# Substitutions in a minibinder against a MazG domain protein

The target was an NTP pyrophosphohydrolase MazG putative catalytic core domain-containing protein from Pseudomonadota, and the binder was an 85-residue minibinder.

Target sequence: MLRWAIRAVAANSYRKKAISESSRASSKANDAKRKFSYAKREKDTNKKLDYMCEGLDNLAEAVSHSSNSIEPLAEVSFVASLLVESIQNNLDAQTEDIVKKLK

Starting binder sequence: MPPKLRKSLERLLKIYKKARKDIADAIEYNKDRLKDLEENSEPGDEAAEEDMENIRKNLKALKKAYKSDDKYIKALEKILKENEN

Predicted starting complex, target first:
């Protein structure tokens, strides 16, 4: 019983952190998507390269925030599966697009 | 490959590798938690059964995320190797 009370308090704290980091990961993934979209439309090779690199930098930040939202999984089981799926979908969408364009 | 693009890809790869390691650590921790509960919980302990089921769901999601990150790490490594100046 005490273990459940301690876990319930910790679960709420980790749930809040996981939601916050997931939101930040999603925001950065969307920023990356926007920069890649600008790169697709840009005709100047130097500006196109700049947009690509900005997109990759935003994507790297999204991955970092995604990792931070996954860390609470070691402490709480209930919240994590929803957040892992959401975060991974965001990462997969941006990473797959870039990998295809580079190959 | 332009040097600026290579640097951005190398940074992305480094961060993905850290993410993969963190996921692997979380998988191992949750596997140990599940084993502890399976060995030490009393029959009919509904709270323990709920916790074990949640851990199993989380392990499934973590393993899926690990496989996806591993795939992209390997793809990024191939791109960087094939585009060595």
């Amino acid at each position: 019983m005490l273990r459940w009370a301690i876990r319930a308090v910790a679960a709420n704290s980790y749930r809040k952190k996981a939601i916050s980091e997931s939101s930040r990961a999603s925001s950065k993934a969307n920023d990356a998507k926007r920069k890649f979209s600008y790169a697709k439309r840009e005709k100047d090779t130097n500006k196109k390269l700049d947009y690509m690199c900005e997109g990759l930098d935003n994507l790297a930040e999204a991955v970092s925030h995604s990792s931070n939202s996954i860390e609470p999984l070691a402490e709480v089981s209930f919240v994590a599966s929803l957040l892992v799926e959401s975060i991974q979908n965001n990462l997969d969408a941006q990473t797959e697009d870039i990998v295809k364009k580079l190959k | 490959m332009p040097p600026k693009l290579r640097k951005s890809l190398e940074r992305l790869l480094k961060i993905y590798k850290k993410a993969r390691k963190d996921i692997a650590d979380a998988i191992e921790y949750n596997k140990d938690r599940l084993k502890d509960l399976e060995e030490n919980s009393e029959p009919g302990d509904e709270a323990a059964e709920e916790d074990m089921e949640n851990i199993r769901k989380n392990l499934k999601a973590l393993k899926k995320a690990y496989k996806s990150d591993d795939k992209y790490i390997k793809a990024l490594e191939k791109i960087l190797k094939e585009n060595e100046n």

The site was a mostly helical surface running from target Leu49 to Lys103. It mixed nonpolar residues, such as Leu56, Val63, Ile70 and Val99, with polar and acidic ones, such as Asp57, Gln88, Asp92 and Glu96. The binder's first helix lay mainly along target residues 50 to 74, and its second mainly along residues 81 to 102.

All structures were computed, and every outcome was judged from those predicted interfaces without any measurement. Each variant was made from, and compared with, the best design so far, called the current lead.

## 1. p.Leu9Tyr/p.Ala61Ile

With p.Leu9Tyr/p.Ala61Ile, predicted affinity stayed about level, and the starting design remained the current lead. In the first helix, Tyr9 kept leucine's contact with target Leu56 but exchanged Leu102 for Ile98. In the second, Ile61 still met target Ser81 but touched Glu85 in place of Val84. The larger side chains apparently traded contacts for no net benefit.

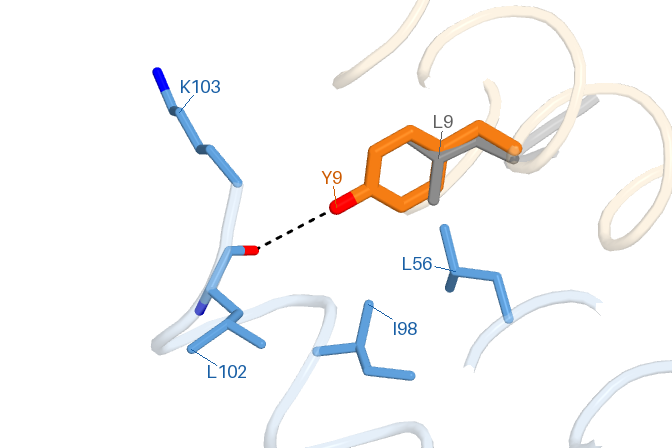
The p.Leu9Tyr substitution near target Leu56, Ile98, Leu102 and Lys103, with the old side chain gray, the new one orange and target residues blue, as in all close-ups. Throughout, dashed lines are the polar contacts of just the one model drawn; some don't hold up in repeat predictions, and the text doesn't count them.

## 2. p.Tyr16Ser

By the model's reckoning, p.Tyr16Ser was a weaker binder than the current lead and was dropped. Tyr16, in the first helix, had rested against target Val63 and Thr95 and hydrogen-bonded to the latter. The variant could not be placed reliably, so its contacts were unknown. Serine retained a hydroxyl but presumably lacked the reach and surface of the ring.

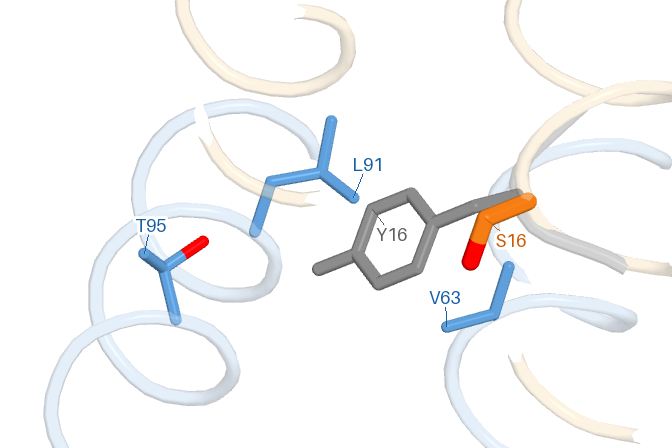
The p.Tyr16Ser substitution, with target Val63, Leu91 and Thr95.

## 3. p.Ile79Ala

The p.Ile79Ala variant, modelled with the target, was seemingly no different as a binder and was not kept. Ile79, late in the second helix, had lain against target Val99 and Leu102. The tie suggested that this nonpolar contact contributed little, although the variant's uncertain placement made that reading tentative.

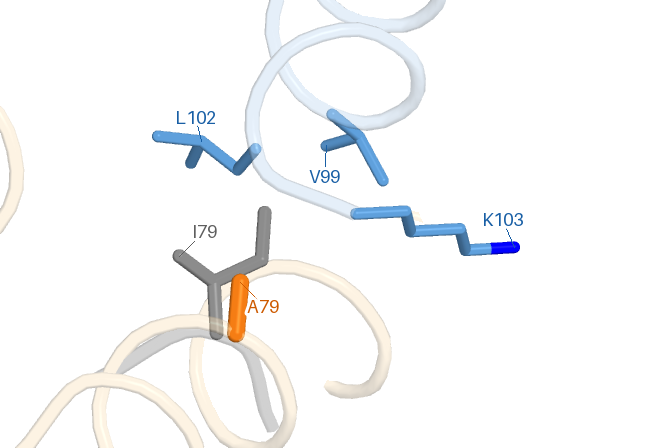
The p.Ile79Ala substitution, with target Val99, Leu102 and Lys103.

## 4. p.Ala48Leu/p.Ala61Glu

Predicted affinity fell with p.Ala48Leu/p.Ala61Glu, and the pair was discarded. In the second helix, Ala48 had made no consistent target contact, while Ala61 had sat against target Ser81 and Val84. No dependable arrangement emerged for the variant. A carboxylate beside valine and near target Glu85 could have been costly, but the effect of Leu48 was not separated out.

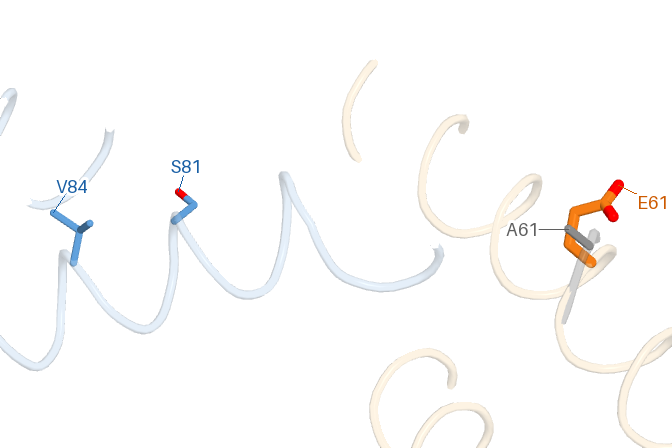
The p.Ala61Glu substitution, with target Ser81 and Val84.

## 5. p.Tyr72Asp

The model rated p.Tyr72Asp a weaker binder, so the current lead stood. From the second helix, Tyr72 had covered target Asp92, Thr95 and Glu96, with a hydrogen bond to Glu96. The variant's position on the target was unresolved. Aspartate removed the ring and would have brought negative charge to an acidic patch, either of which could explain the decline.

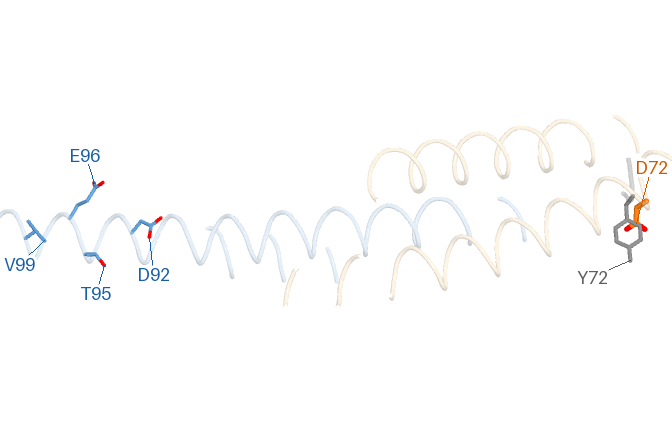
The p.Tyr72Asp substitution, with target Asp92, Thr95, Glu96 and Val99.

## 6. p.Leu5Asn

In the modelled complex, p.Leu5Asn appeared to bind less well and was set aside. Leu5, near the start of the first helix, had leaned on target Cys53. The variant gave no trustworthy binding geometry. A polar amide was probably a poor partner for this nonpolar spot, and asparagine also favors helices less than leucine does.

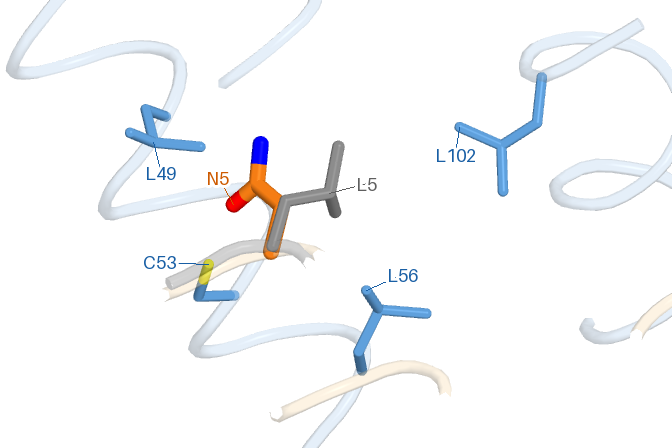
The p.Leu5Asn substitution, laid onto the earlier design's pose, with target Leu49, Cys53, Leu56 and Leu102.

## 7. p.Tyr72His/p.Lys78Glu

With p.Tyr72His/p.Lys78Glu, predicted affinity rose sharply, and this variant became the current lead. His72 preserved the packing against target Asp92, Thr95 and Glu96, but hydrogen-bonded to Asp92 instead of Glu96. Further along the second helix, Lys78 had lacked a stable partner, whereas Glu78 formed a salt bridge with target Lys103. Binder Arg11 also gained a hydrogen bond to the backbone of target Asp57.

Both substitutions made chemical sense, one offering a ring-borne donor to an acid and the other an acid to a lysine. Neither was tested alone, so the credit belonged to the pair.

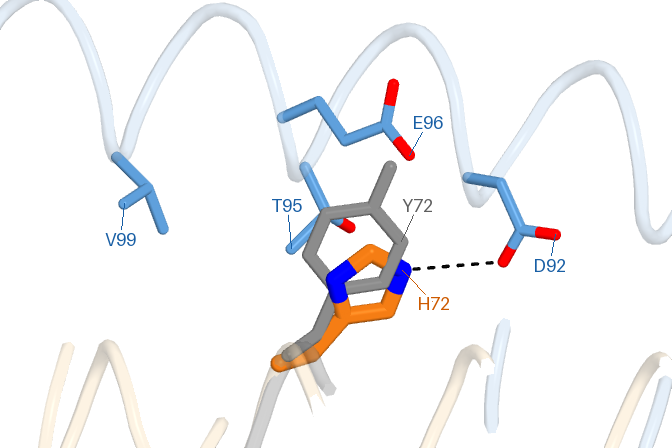
The p.Tyr72His substitution, with target Asp92, Thr95, Glu96 and Val99.

## 8. p.Ile79Arg

By the model's estimate, p.Ile79Arg bound more weakly than the current lead and was not retained. Like isoleucine, Arg79 contacted target Val99, Leu102 and Lys103, and it added a hydrogen bond to the Val99 backbone. However, it put positive charge beside Lys103, and binder Arg11 lost its backbone hydrogen bond. Since alanine had seemed tolerable here, charge repulsion was a likelier cause than the removal of isoleucine.

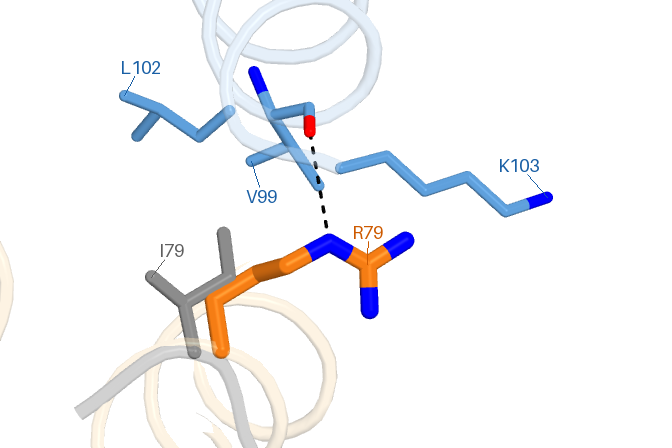
The p.Ile79Arg substitution, with target Val99, Leu102 and Lys103.

## 9. p.Leu12Val

The p.Leu12Val variant was seemingly a weaker binder in the model, leaving the current lead unchanged. Leu12, in the first helix, had fitted against target Leu59 and Ala60. Val12 kept Ala60 but touched Leu56 instead of Leu59, while binder Ser8 and Arg11 lost hydrogen bonds to target Asp57. The shorter, beta-branched side chain may have altered how the helix sat.

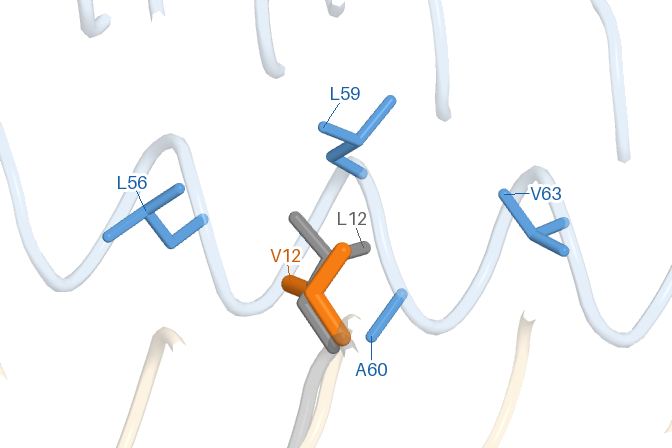
The p.Leu12Val substitution, with target Leu56, Leu59, Ala60 and Val63.

## 10. p.Leu5Met/p.Leu12Phe

Predicted affinity dropped steeply with p.Leu5Met/p.Leu12Phe, and neither substitution was carried forward. Met5 reached beyond target Cys53 to Leu49 and Leu56, and Phe12 added target Leu56 and Thr95 to leucine's partners. Despite this broader packing, binder His72 lost its hydrogen bond to target Asp92. The added bulk may have displaced the second helix, though this variant could not show which substitution was responsible.

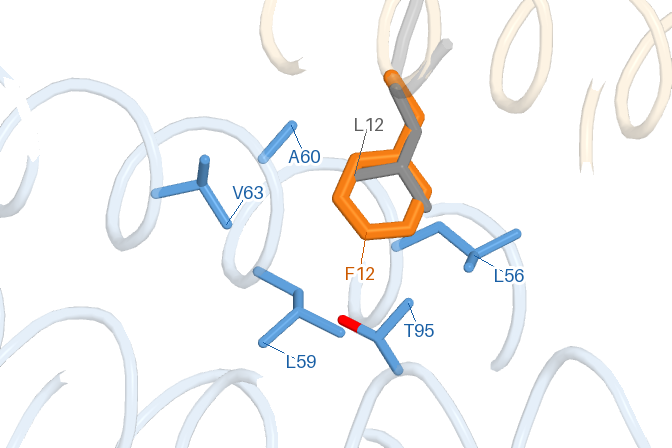
The p.Leu12Phe substitution, with target Leu56, Leu59, Ala60, Val63 and Thr95.

## 11. p.Tyr16Thr

The model judged p.Tyr16Thr a weaker binder than the current lead, and it was dropped. Thr16 only grazed target Val63 and gave up tyrosine's packing and hydrogen bond at Thr95. The bond between binder His72 and target Asp92 also disappeared. Together with serine, this suggested that a hydroxyl on a short side chain could not replace one carried by a ring spanning the gap.

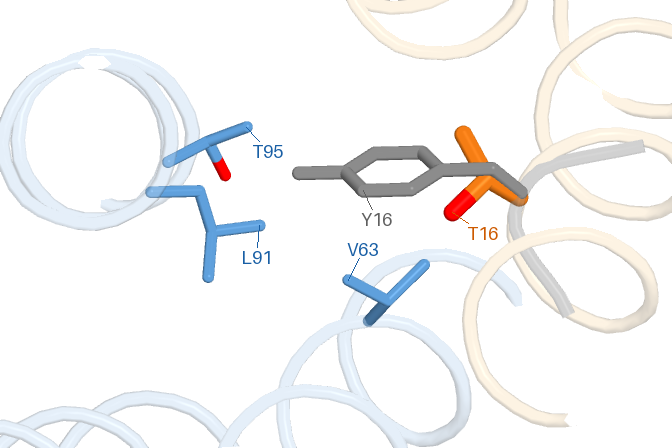
The p.Tyr16Thr substitution, with target Val63, Leu91 and Thr95.

## 12. p.Pro2Leu/p.Leu62Tyr

Modelled on the target, p.Pro2Leu/p.Leu62Tyr appeared to bind less strongly and was not kept. In the N-terminal loop, Leu2 met target Leu49 as proline had. In the second helix, Tyr62 pressed against target Ile70, which Leu62 had only brushed. These contacts did not explain the decline.

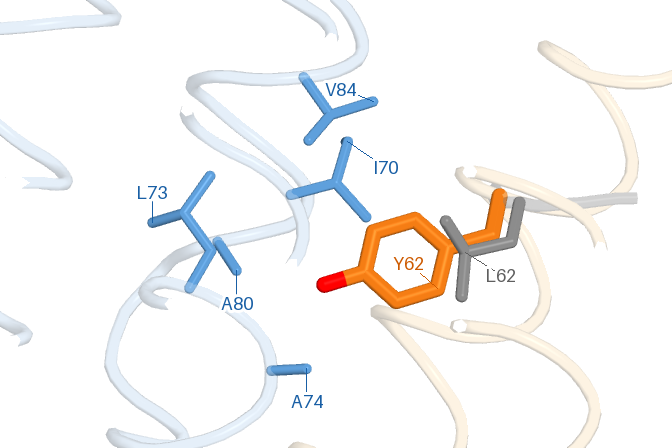
The p.Leu62Tyr substitution, with target Ile70, Leu73, Ala74, Ala80 and Val84.

## 13. p.Ala19Lys

With p.Ala19Lys, predicted affinity increased greatly, and the variant became the current lead. Ala19, in the first helix, had scarcely reached target Val63 and Ser67. Lys19 extended along Val63, Ser66, Ser67 and Ile70 and hydrogen-bonded to target Gln88. Its hydrocarbon stem probably filled space that alanine had left empty, while its amine found a polar partner.

Elsewhere, binder Arg11 and Ala61 gained packing on target Ala60 and Ser81, respectively, while some contacts lapsed, including that of binder Lys57 with target Phe78.

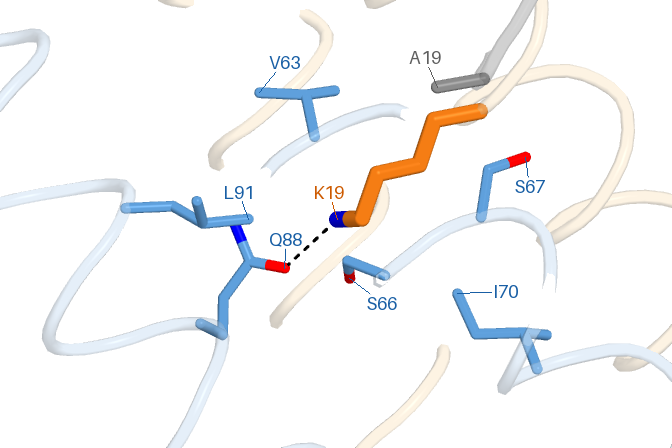
The p.Ala19Lys substitution, with target Val63, Ser66, Ser67, Ile70, Gln88 and Leu91.

## 14. p.Asn58Leu

By the model's reckoning, p.Asn58Leu was about as good a binder as the current lead, which stayed in place. In the second helix, Asn58 had hydrogen-bonded to the backbone of target Ser81, whereas Leu58 nestled against Ala80. Binder Leu62 gained contact with target Val84 and the Glu78 salt bridge showed up again, but binder Tyr29 lost its hold on target Glu75. Gains and losses seemed to cancel.

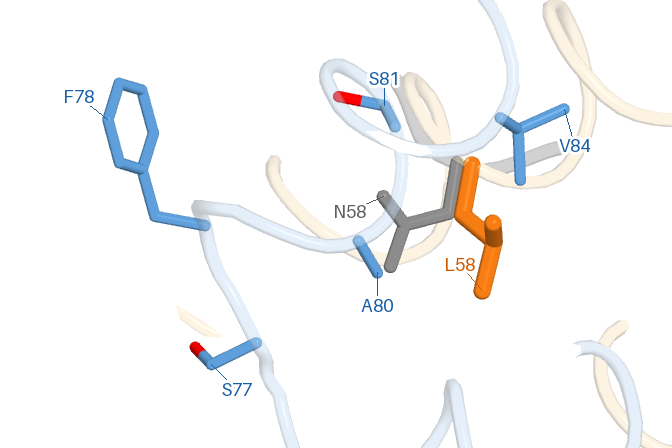
The p.Asn58Leu substitution, with target Ser77, Phe78, Ala80, Ser81 and Val84.

## 15. p.Asn30Leu

The p.Asn30Leu variant was seemingly a stronger binder in the model and became the current lead. Asn30, in the first helix, had made only glancing contact with target Ala74, while Leu30 settled against it. A nonpolar side chain presumably suited that methyl group better than an amide. Binder Asp22 and Leu62 also gained packing on target Ile70 and Val84, respectively, although binder Arg33 lost a hydrogen bond to the Ala74 backbone.

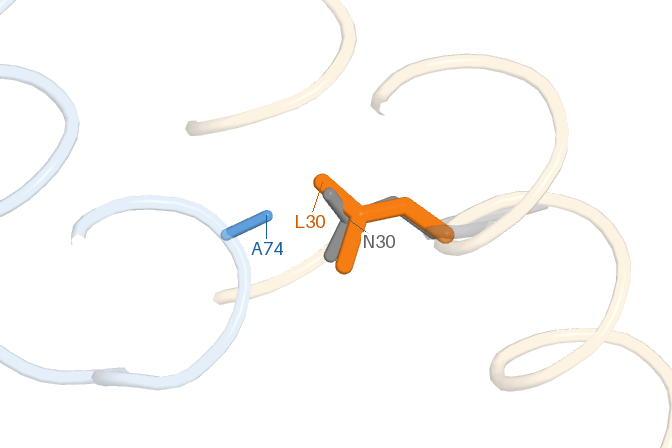
The p.Asn30Leu substitution, with target Ala74.

## 16. p.Lys19Tyr/p.Leu30Phe

Predicted affinity decreased with p.Lys19Tyr/p.Leu30Phe, and the pair was discarded. Tyr19 kept lysine's contacts, including the hydrogen bond to target Gln88, and also reached Ile70 and Leu91. Phe30 still met target Ala74. However, binder Tyr29 parted from target Glu75, and binder Asn54 from target Ser77. Either ring might have crowded this end of the interface.

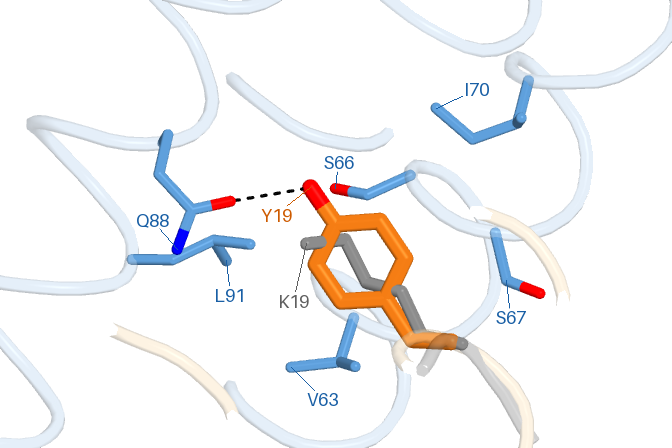
The p.Lys19Tyr substitution, with target Val63, Ser66, Ser67, Ile70, Gln88 and Leu91.

## 17. p.Leu12Phe

The model rated p.Leu12Phe a weaker binder than the current lead, and leucine was retained. Phe12 again added target Leu56 and Thr95 to the contacts with Leu59 and Ala60. Binder Leu76 gained contact with target Val99, but Arg11 left target Ala60, and His72 again lost its bond to target Asp92. Phenylalanine alone was therefore enough to remove that bond. With valine also predicted to be weaker, the position seemed to require a close fit in size and shape.

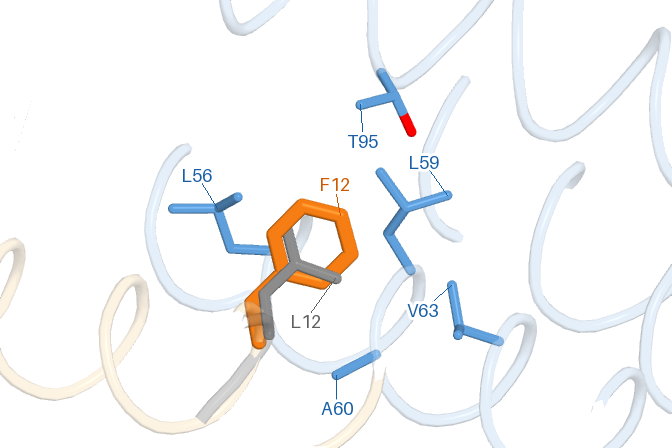
The p.Leu12Phe substitution, with target Leu56, Leu59, Ala60, Val63 and Thr95.

## Final design

The best design was variant 15, carrying p.Ala19Lys/p.Asn30Leu/p.Tyr72His/p.Lys78Glu. It was predicted to bind far better than the starting design, and its interface was modelled with confidence.

Final binder sequence: MPPKLRKSLERLLKIYKKKRKDIADAIEYLKDRLKDLEENSEPGDEAAEEDMENIRKNLKALKKAYKSDDKHIKALEEILKENEN

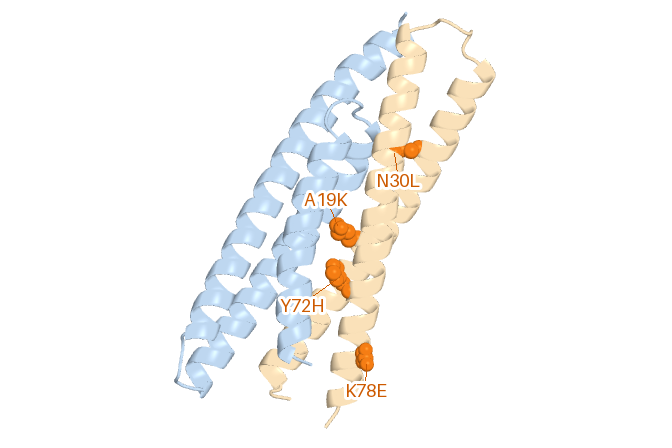
The whole final complex, with the target pale blue, the binder pale orange and side chains that differ from the start as orange spheres.

## What the predictions favored for this target

Along the binder's first helix, the predictions favored leucine at position 5 against target Cys53, leucine at 12 against Leu59 and Ala60, and tyrosine at 16 spanning Val63 and Thr95. The clearest single gains came from strengthening marginal contacts: a long, flexible lysine at 19 reaching target Gln88, and a nonpolar leucine at 30 covering Ala74. Binder Lys4 and Arg11, never varied, paired with target Asp50 and Asp57.

On the second helix, the predictions favored histidine at 72, donating a hydrogen bond to target Asp92, together with glutamate at 78 facing target Lys103. Position 58 accepted either asparagine or leucine.

The predictions argued against asparagine at 5, a smaller or bulkier residue at 12, short side chains at 16, and like charges facing the target, as with aspartate at 72 or arginine at 79. Extra bulk was best avoided where side chains already fitted, since new local contacts often came with the loss of hydrogen bonds elsewhere.